# Exploring a minibinder's interface with a phosphoesterase

A leucine sits between another leucine and a glutamate on one helix of our target, a phosphoesterase (or one domain of it) from a Spirochaetales bacterium. The site around it mixes hydrophobic and acidic side chains, and a 77-residue minibinder starts with its first and third helices facing it.

Target: MGKYLIFSDLHGERRALELLLEQIDLLEIDLFVCAGDVGMERVSDLLAPLPLLLVRGNCDFHRPAPPRYATATFEGRTLFVTHGHIVRSWEEAPHPLTTEDLFISGHTHVASLTHPSGGPICLNPGSLSSPRDYSPPSYALLSRGKIVIKSLLDGSLLAQIELTELSPL

Starting binder: MLTEEERKKLKNAFELFKRGYLVRLKEYKKEGKKFDPKAFLEEFEEKKDEYLPGIPEYKIALLIFKLIIFIKAVRRR

Predicted complex (target, then binder):
């Protein structure tokens, strides 16, 4: 089973993306998900070969513009992806999300992984290049059985949630 | 999206080519020659059907990109 890699708020920092691509096993990643503020003009050549789902951040001005939000599916779970500057929380999403689903956002540059009562799993991968609150630059991996947030600097685990297996039938 | 069988084949091919690149780099360095990564990648392109039969071009492109990333990282050192 492949993984989804989730990152955000790259802001065109080529070296951060290069380090990510060197650090990960690219062949294990089925989809890259960017929660916005990618800075496309400086990194388009590095992103073009990748299977990428990208949403529009508040600092993204490239054309054609990415959508304001997007969805994907991972092992029966709906992933709702938005930057977080317009749809600021899972309660504001344009359609309901179950407790099995993921609400993925960026914008704050602060990594976060929580599961609120009665809501979906809420993930912010942090900023790949310019984190706030003294945290390292970070990204997330969604794999069978878990979600993790990892430091770009050394690959160390910053946060984790175990996932309940959903029936594939 | 890669099937598990495709992923295994591509990963095995990556390791084979990575090792080959490092061996040739070491040999060229011993001889005082500059190794041309483009020629190495062209050799891979010519032989891809031998190493990766039945894998569509757009999936092989991921392997090629991974090799390019690897080569750039090695040259930066």

That leucine is the target's L27. Every structure and outcome here is computed, and no binding has been measured. Each candidate adds mutations to the baseline, the best binder so far, and is compared with it.

## 1. R7V and L62I

Q: In binder helix 1, R7 hydrogen-bonds to target L27's backbone and forms salt bridges with E28 and D30. L62, in helix 3, only grazes the target. What do R7V and L62I do?

A: The candidate is predicted to bind far more weakly, with no reliable placement. Valine can make none of arginine's polar contacts, a plausible cause, though L62I may contribute.

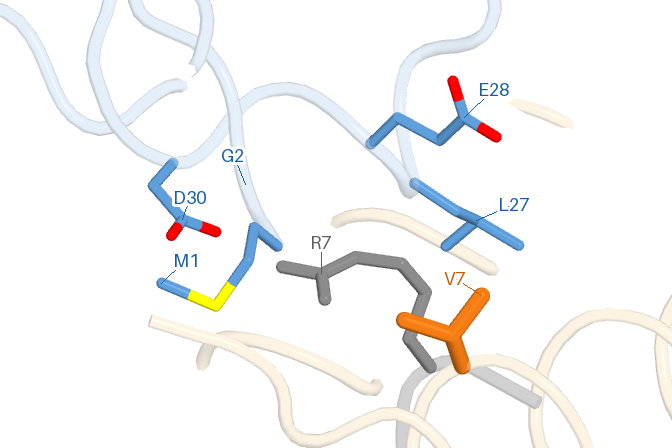
R7V near target L27, E28 and D30, with the old side chain gray, the new one orange and target residues blue. Each close-up shows one of several predicted models, with close polar atoms joined by dashes; some don't hold up in repeat predictions, and the text doesn't count them.

## 2. K11E and I69F

Q: Binder K11 pairs with target D25 and E28, while I69 rests against target L21 and E22. How do K11E and I69F fare?

A: The modelled interface deteriorates badly, and its geometry becomes uncertain. Glutamate could repel the acids that lysine attracted, and phenylalanine may be too bulky.

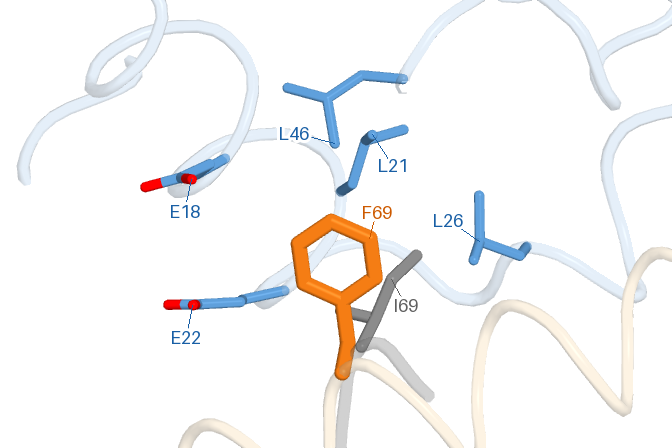
I69F beside target L21, E22 and L26.

## 3. A61S and K66T

Q: In helix 3, A61 makes no lasting contact, while K66 pairs with target D25 and lies against L26 and L27. What about A61S and K66T?

A: They are predicted to strengthen binding and enter the baseline. T66 gives up the salt bridge but still meets target L26, and S61 stays clear. Binder L62 now touches target L27, while R7 stops leaning on it. Perhaps a shorter side chain lets helix 3 settle closer.

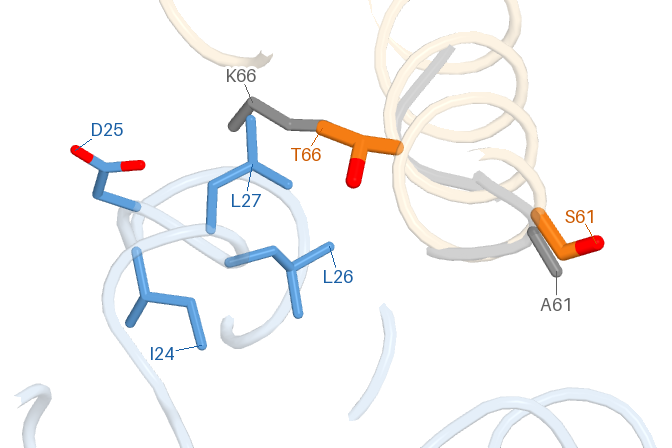
K66T and A61S, with target D25, L26 and L27.

## 4. L2E and K11M

Q: L2, in the binder's opening loop, brushes target L27 and D30, and K11 pairs with target D25 and E28. What follows from L2E and K11M?

A: The pair is predicted to be very harmful, leaving no dependable pose. Both mutations make the binder more negative beside an acidic patch, which may explain it.

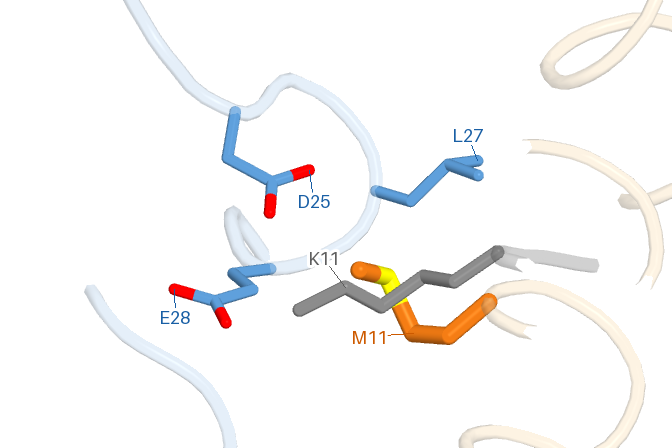
K11M near target D25, L27 and E28.

## 5. E4F and R7Y

Q: Binder E4 skims target M1, and R7 engages target L27, E28 and D30. What happens with E4F and R7Y?

A: Predicted binding is much weaker, and the arrangement is unresolved. Like valine, tyrosine lacks the charge for R7's salt bridges, though E4F could share the blame.

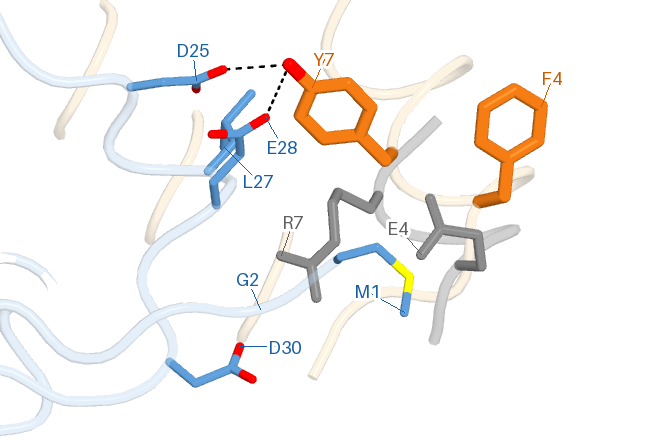
R7Y and E4F, with target M1, L27, E28 and D30.

## 6. F14R and E45I

Q: F14, in helix 1, scarcely reaches target L27, and E45, in helix 2, has no steady partner. What do F14R and E45I bring?

A: The modelled interface improves, and both are carried forward. R14 lies along target L27 and forms a salt bridge with D25, while binder L62 gains target L26. Arginine's long stem and charged tip seem suited to a leucine beside an acid. I45 makes no contact, and its share is unknown.

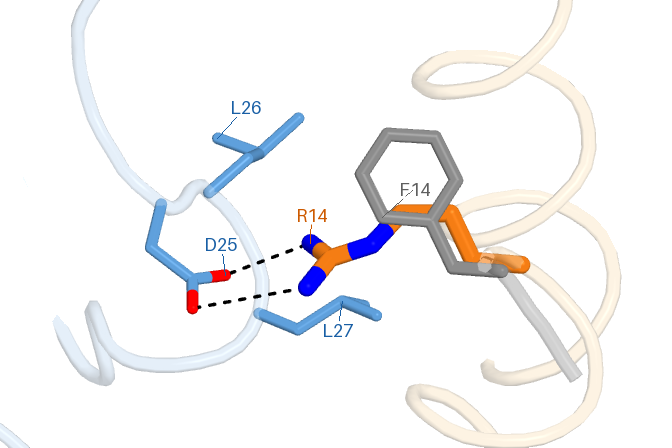
F14R beside target D25, L26 and L27.

## 7. L2A and L10A

Q: Binder L10 rests on target L27, which L2 touches lightly. What is the effect of L2A and L10A?

A: They are predicted to be severely damaging, and the binder finds no convincing position. Shortening both leucines probably strips hydrophobic cover from target L27.

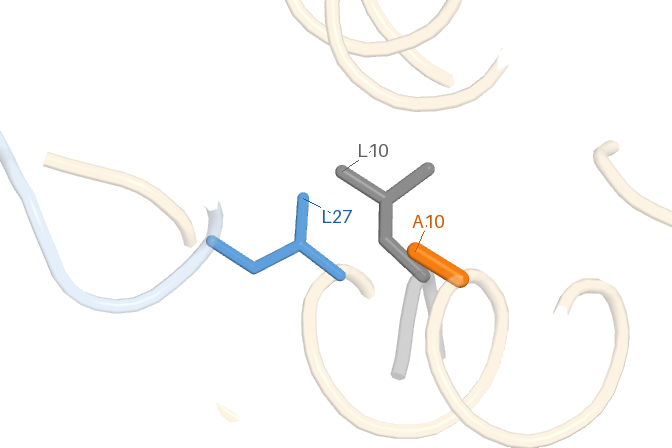
L10A next to target L27.

## 8. P53A and F65E

Q: Binder loop residue P53 is away from the interface, while F65, in helix 3, contacts target L21, L26, L46, P49 and L50. How do P53A and F65E compare?

A: This candidate is predicted to bind more weakly. A53 stays clear, E65 retains only target L26 and P49, and binder L62 and T66 lose contacts. A carboxylate is probably a poor match for this hydrophobic patch.

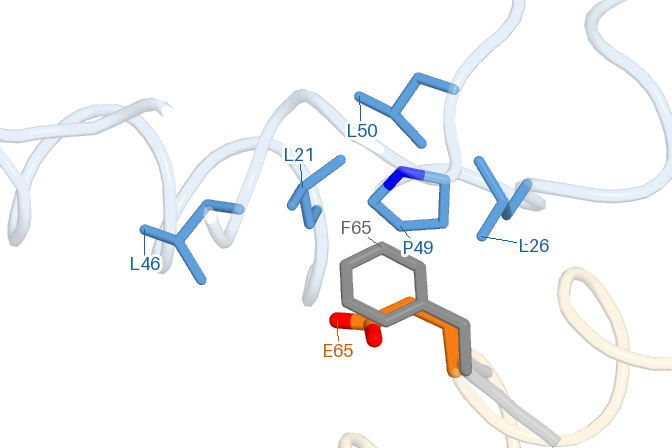
F65E among target L21, L26, L46, P49 and L50.

## 9. M1P and Y58K

Q: The binder's M1 touches the target's M1 and D30, while Y58, in helix 3, has no regular contact. What comes of M1P and Y58K?

A: Together they are predicted to be helpful and join the baseline. P1 keeps only target D30, K58 finds no steady partner, and binder L62 loses target L26. These contacts do not explain the gain.

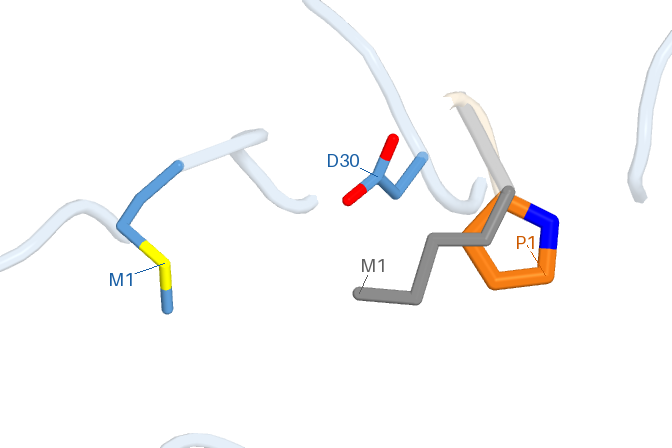
M1P with target M1 and D30.

## 10. L2Y and F65W

Q: Binder L2 now leans on target L27, and F65 covers the patch around target L46 and L50. What do L2Y and F65W change?

A: They are predicted to weaken binding greatly. Y2 only grazes target L27 and D30, W65 loses target L50, and binder L62 and T66 slip off L27. The larger ring may hold helix 3 away.

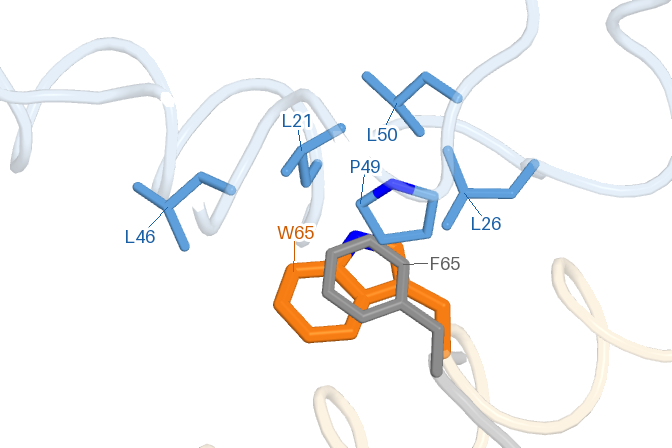
F65W among target L21, L26, L46, P49 and L50.

## 11. R14F and F65W

Q: Binder R14 pairs with target D25 and touches L27, while F65 occupies the hydrophobic patch. How does R14F combine with F65W?

A: The modelled interface deteriorates sharply. F14 keeps target L27 but loses the salt bridge, and W65 again misses target L50. Tryptophan looks suspect, although neither candidate tests it alone.

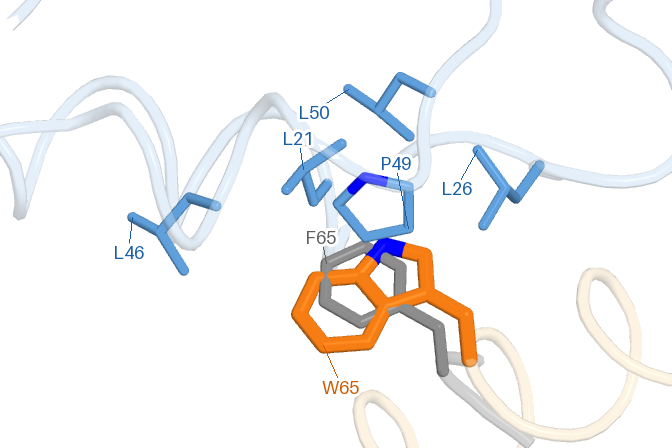
F65W with target L21, L26, L46, P49 and L50.

## 12. L2H and L63M

Q: Binder L2 sits against target L27, which L63, in helix 3, just reaches. What about L2H and L63M?

A: Much weaker binding is predicted, without a trustworthy pose. Histidine may cover target L27 less well than leucine, but L63M's effect cannot be separated.

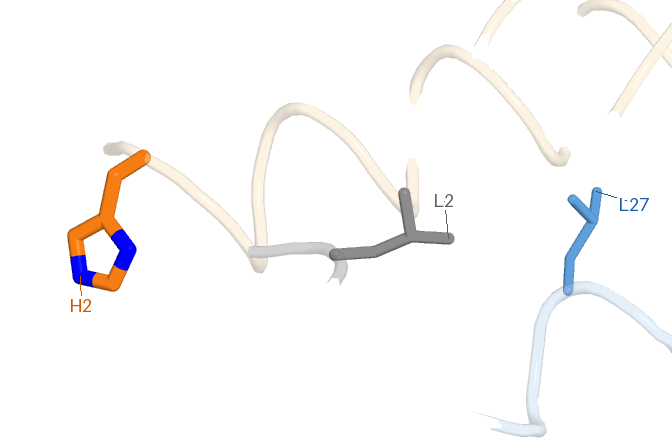
L2H near target L27, with the variant overlaid on the earlier design's pose.

## 13. L10K and I69F

Q: Binder L10 contacts target L27, and I69 contacts target L21 and E22. Where do L10K and I69F lead?

A: The combination is predicted to be highly damaging, and its placement is unclear. Lysine brings charge to a hydrophobic contact, and phenylalanine may again crowd its neighbours.

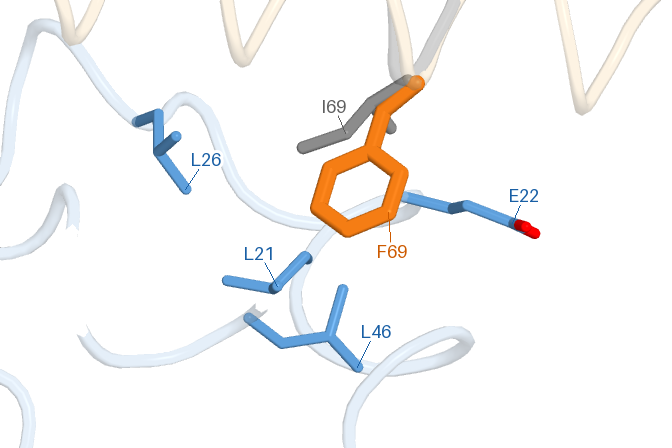
I69F near target L21, E22 and L26, with the variant overlaid on the earlier design's pose.

## 14. R14Y and R76Q

Q: Binder R14 pairs with target D25. R76, late in helix 3, pairs with target E22 but also lies against the like-charged R15. What do R14Y and R76Q do?

A: The candidate is predicted to bind far more weakly. Both salt bridges vanish, the new residues only skim the target, and binder L2 loses target L27. As with phenylalanine, position 14 probably misses its charge.

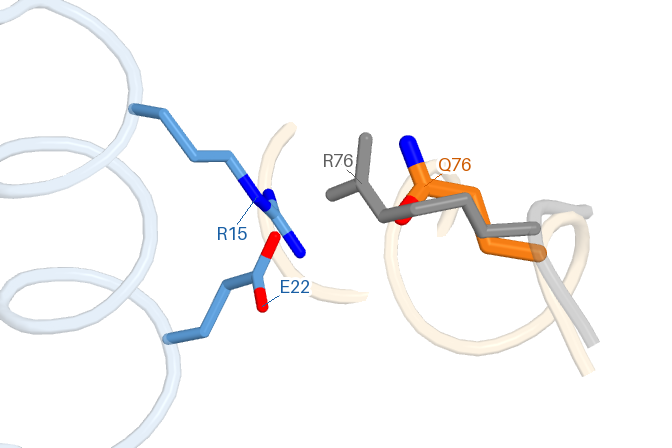
R76Q beside target R15 and E22.

## 15. P56E and F65H

Q: Binder loop residue P56 has no stable contact, and F65 meets target L21, L26, L46, P49 and L50. What happens with P56E and F65H?

A: They are predicted to be advantageous and become part of the baseline. E56 stays clear, while H65 touches target L26 and L47 and hydrogen-bonds to A48's backbone. Binder L62 gains target P49 and L50, and I69 gains target L26, though A73 leaves target E22. A compact, polar ring may fit where tryptophan's bulk and glutamate's charge do not, but P56E could also matter.

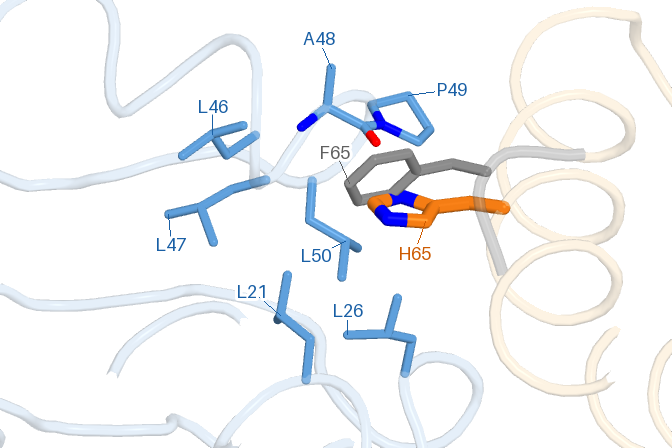
F65H among target L26, L47, A48, P49 and L50.

## 16. S61W and I69N

Q: Binder S61 brushes target P49, and I69 lies against target L21, E22 and L26. How do S61W and I69N fare?

A: They are predicted to weaken binding substantially. W61 finds no steady contact. N69 hydrogen-bonds to target E22's backbone but loses both leucines, and binder H65 swaps its bond to target A48 for one to L21. The new bond probably cannot repay the lost hydrophobic contact.

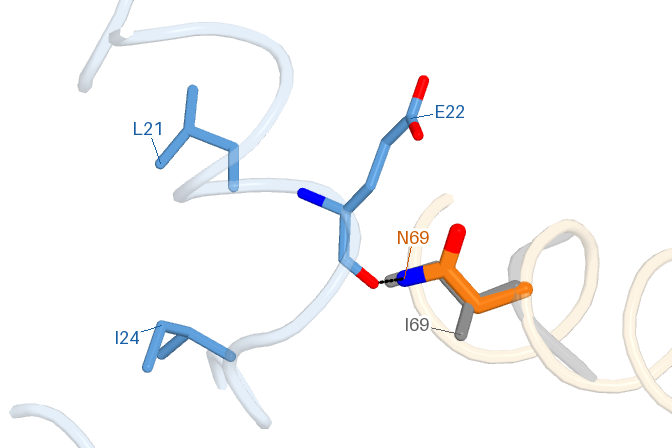
I69N near target L21, E22 and I24, with the old binder overlaid on the new pose.

## 17. K58E and R76K

Q: Binder K58 now touches target P49, and R76 pairs with target E22. What results from K58E and R76K?

A: The pair is predicted to be tolerated, with about the same result, so the baseline stays. E58 still touches target P49, while K76 has no lasting contact. That salt bridge appears dispensable.

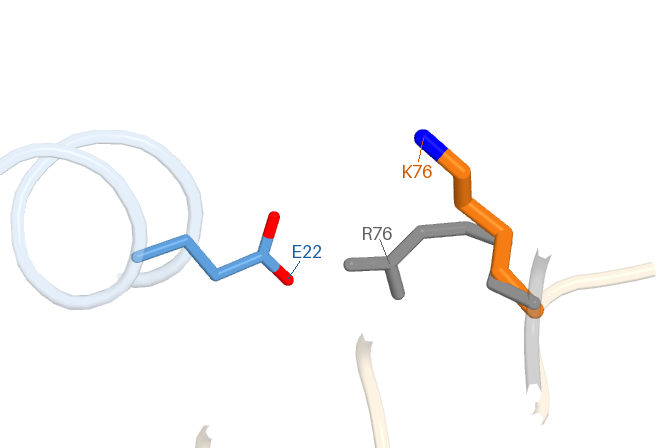
R76K near target E22.

## What this target wants

The best design is candidate 15, carrying M1P, F14R, E45I, P56E, Y58K, A61S, F65H and K66T. Its modelled interface is confident and far better than the starting one.

Final binder: PLTEEERKKLKNARELFKRGYLVRLKEYKKEGKKFDPKAFLEEFIEKKDEYLPGIEEKKISLLIHTLIIFIKAVRRR

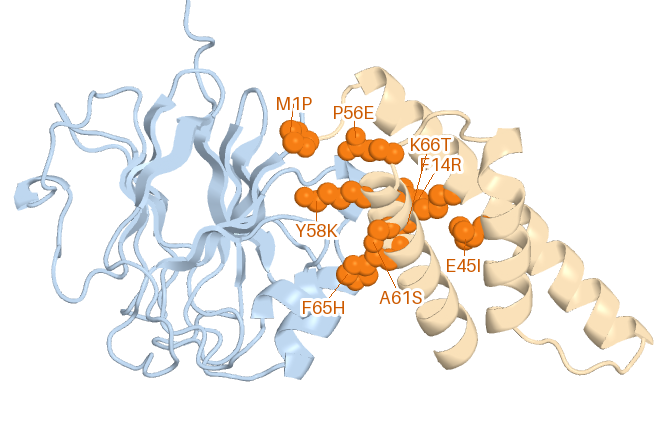
The final complex, with the target pale blue, the binder pale orange and side chains that differ from the start as orange spheres.

The predictions favor surrounding target L27 with leucines at binder positions 2, 10 and 62. Around them, they favor positive side chains, with binder R7, K11 and R14 meeting target D30, E28 and D25, respectively.

On helix 3, they favor modest size: threonine at 66 against target L26 and L27, isoleucine at 69 against target L21 and L26, and histidine at 65 reaching the backbone of target A48. Positions 58 and 76 look more flexible.

They disfavor removing helix 1's positive charges, replacing L2 or L10, placing tryptophan or glutamate at 65, and placing phenylalanine or asparagine at 69. Because every mutation came with a partner, these preferences for individual positions remain inferences.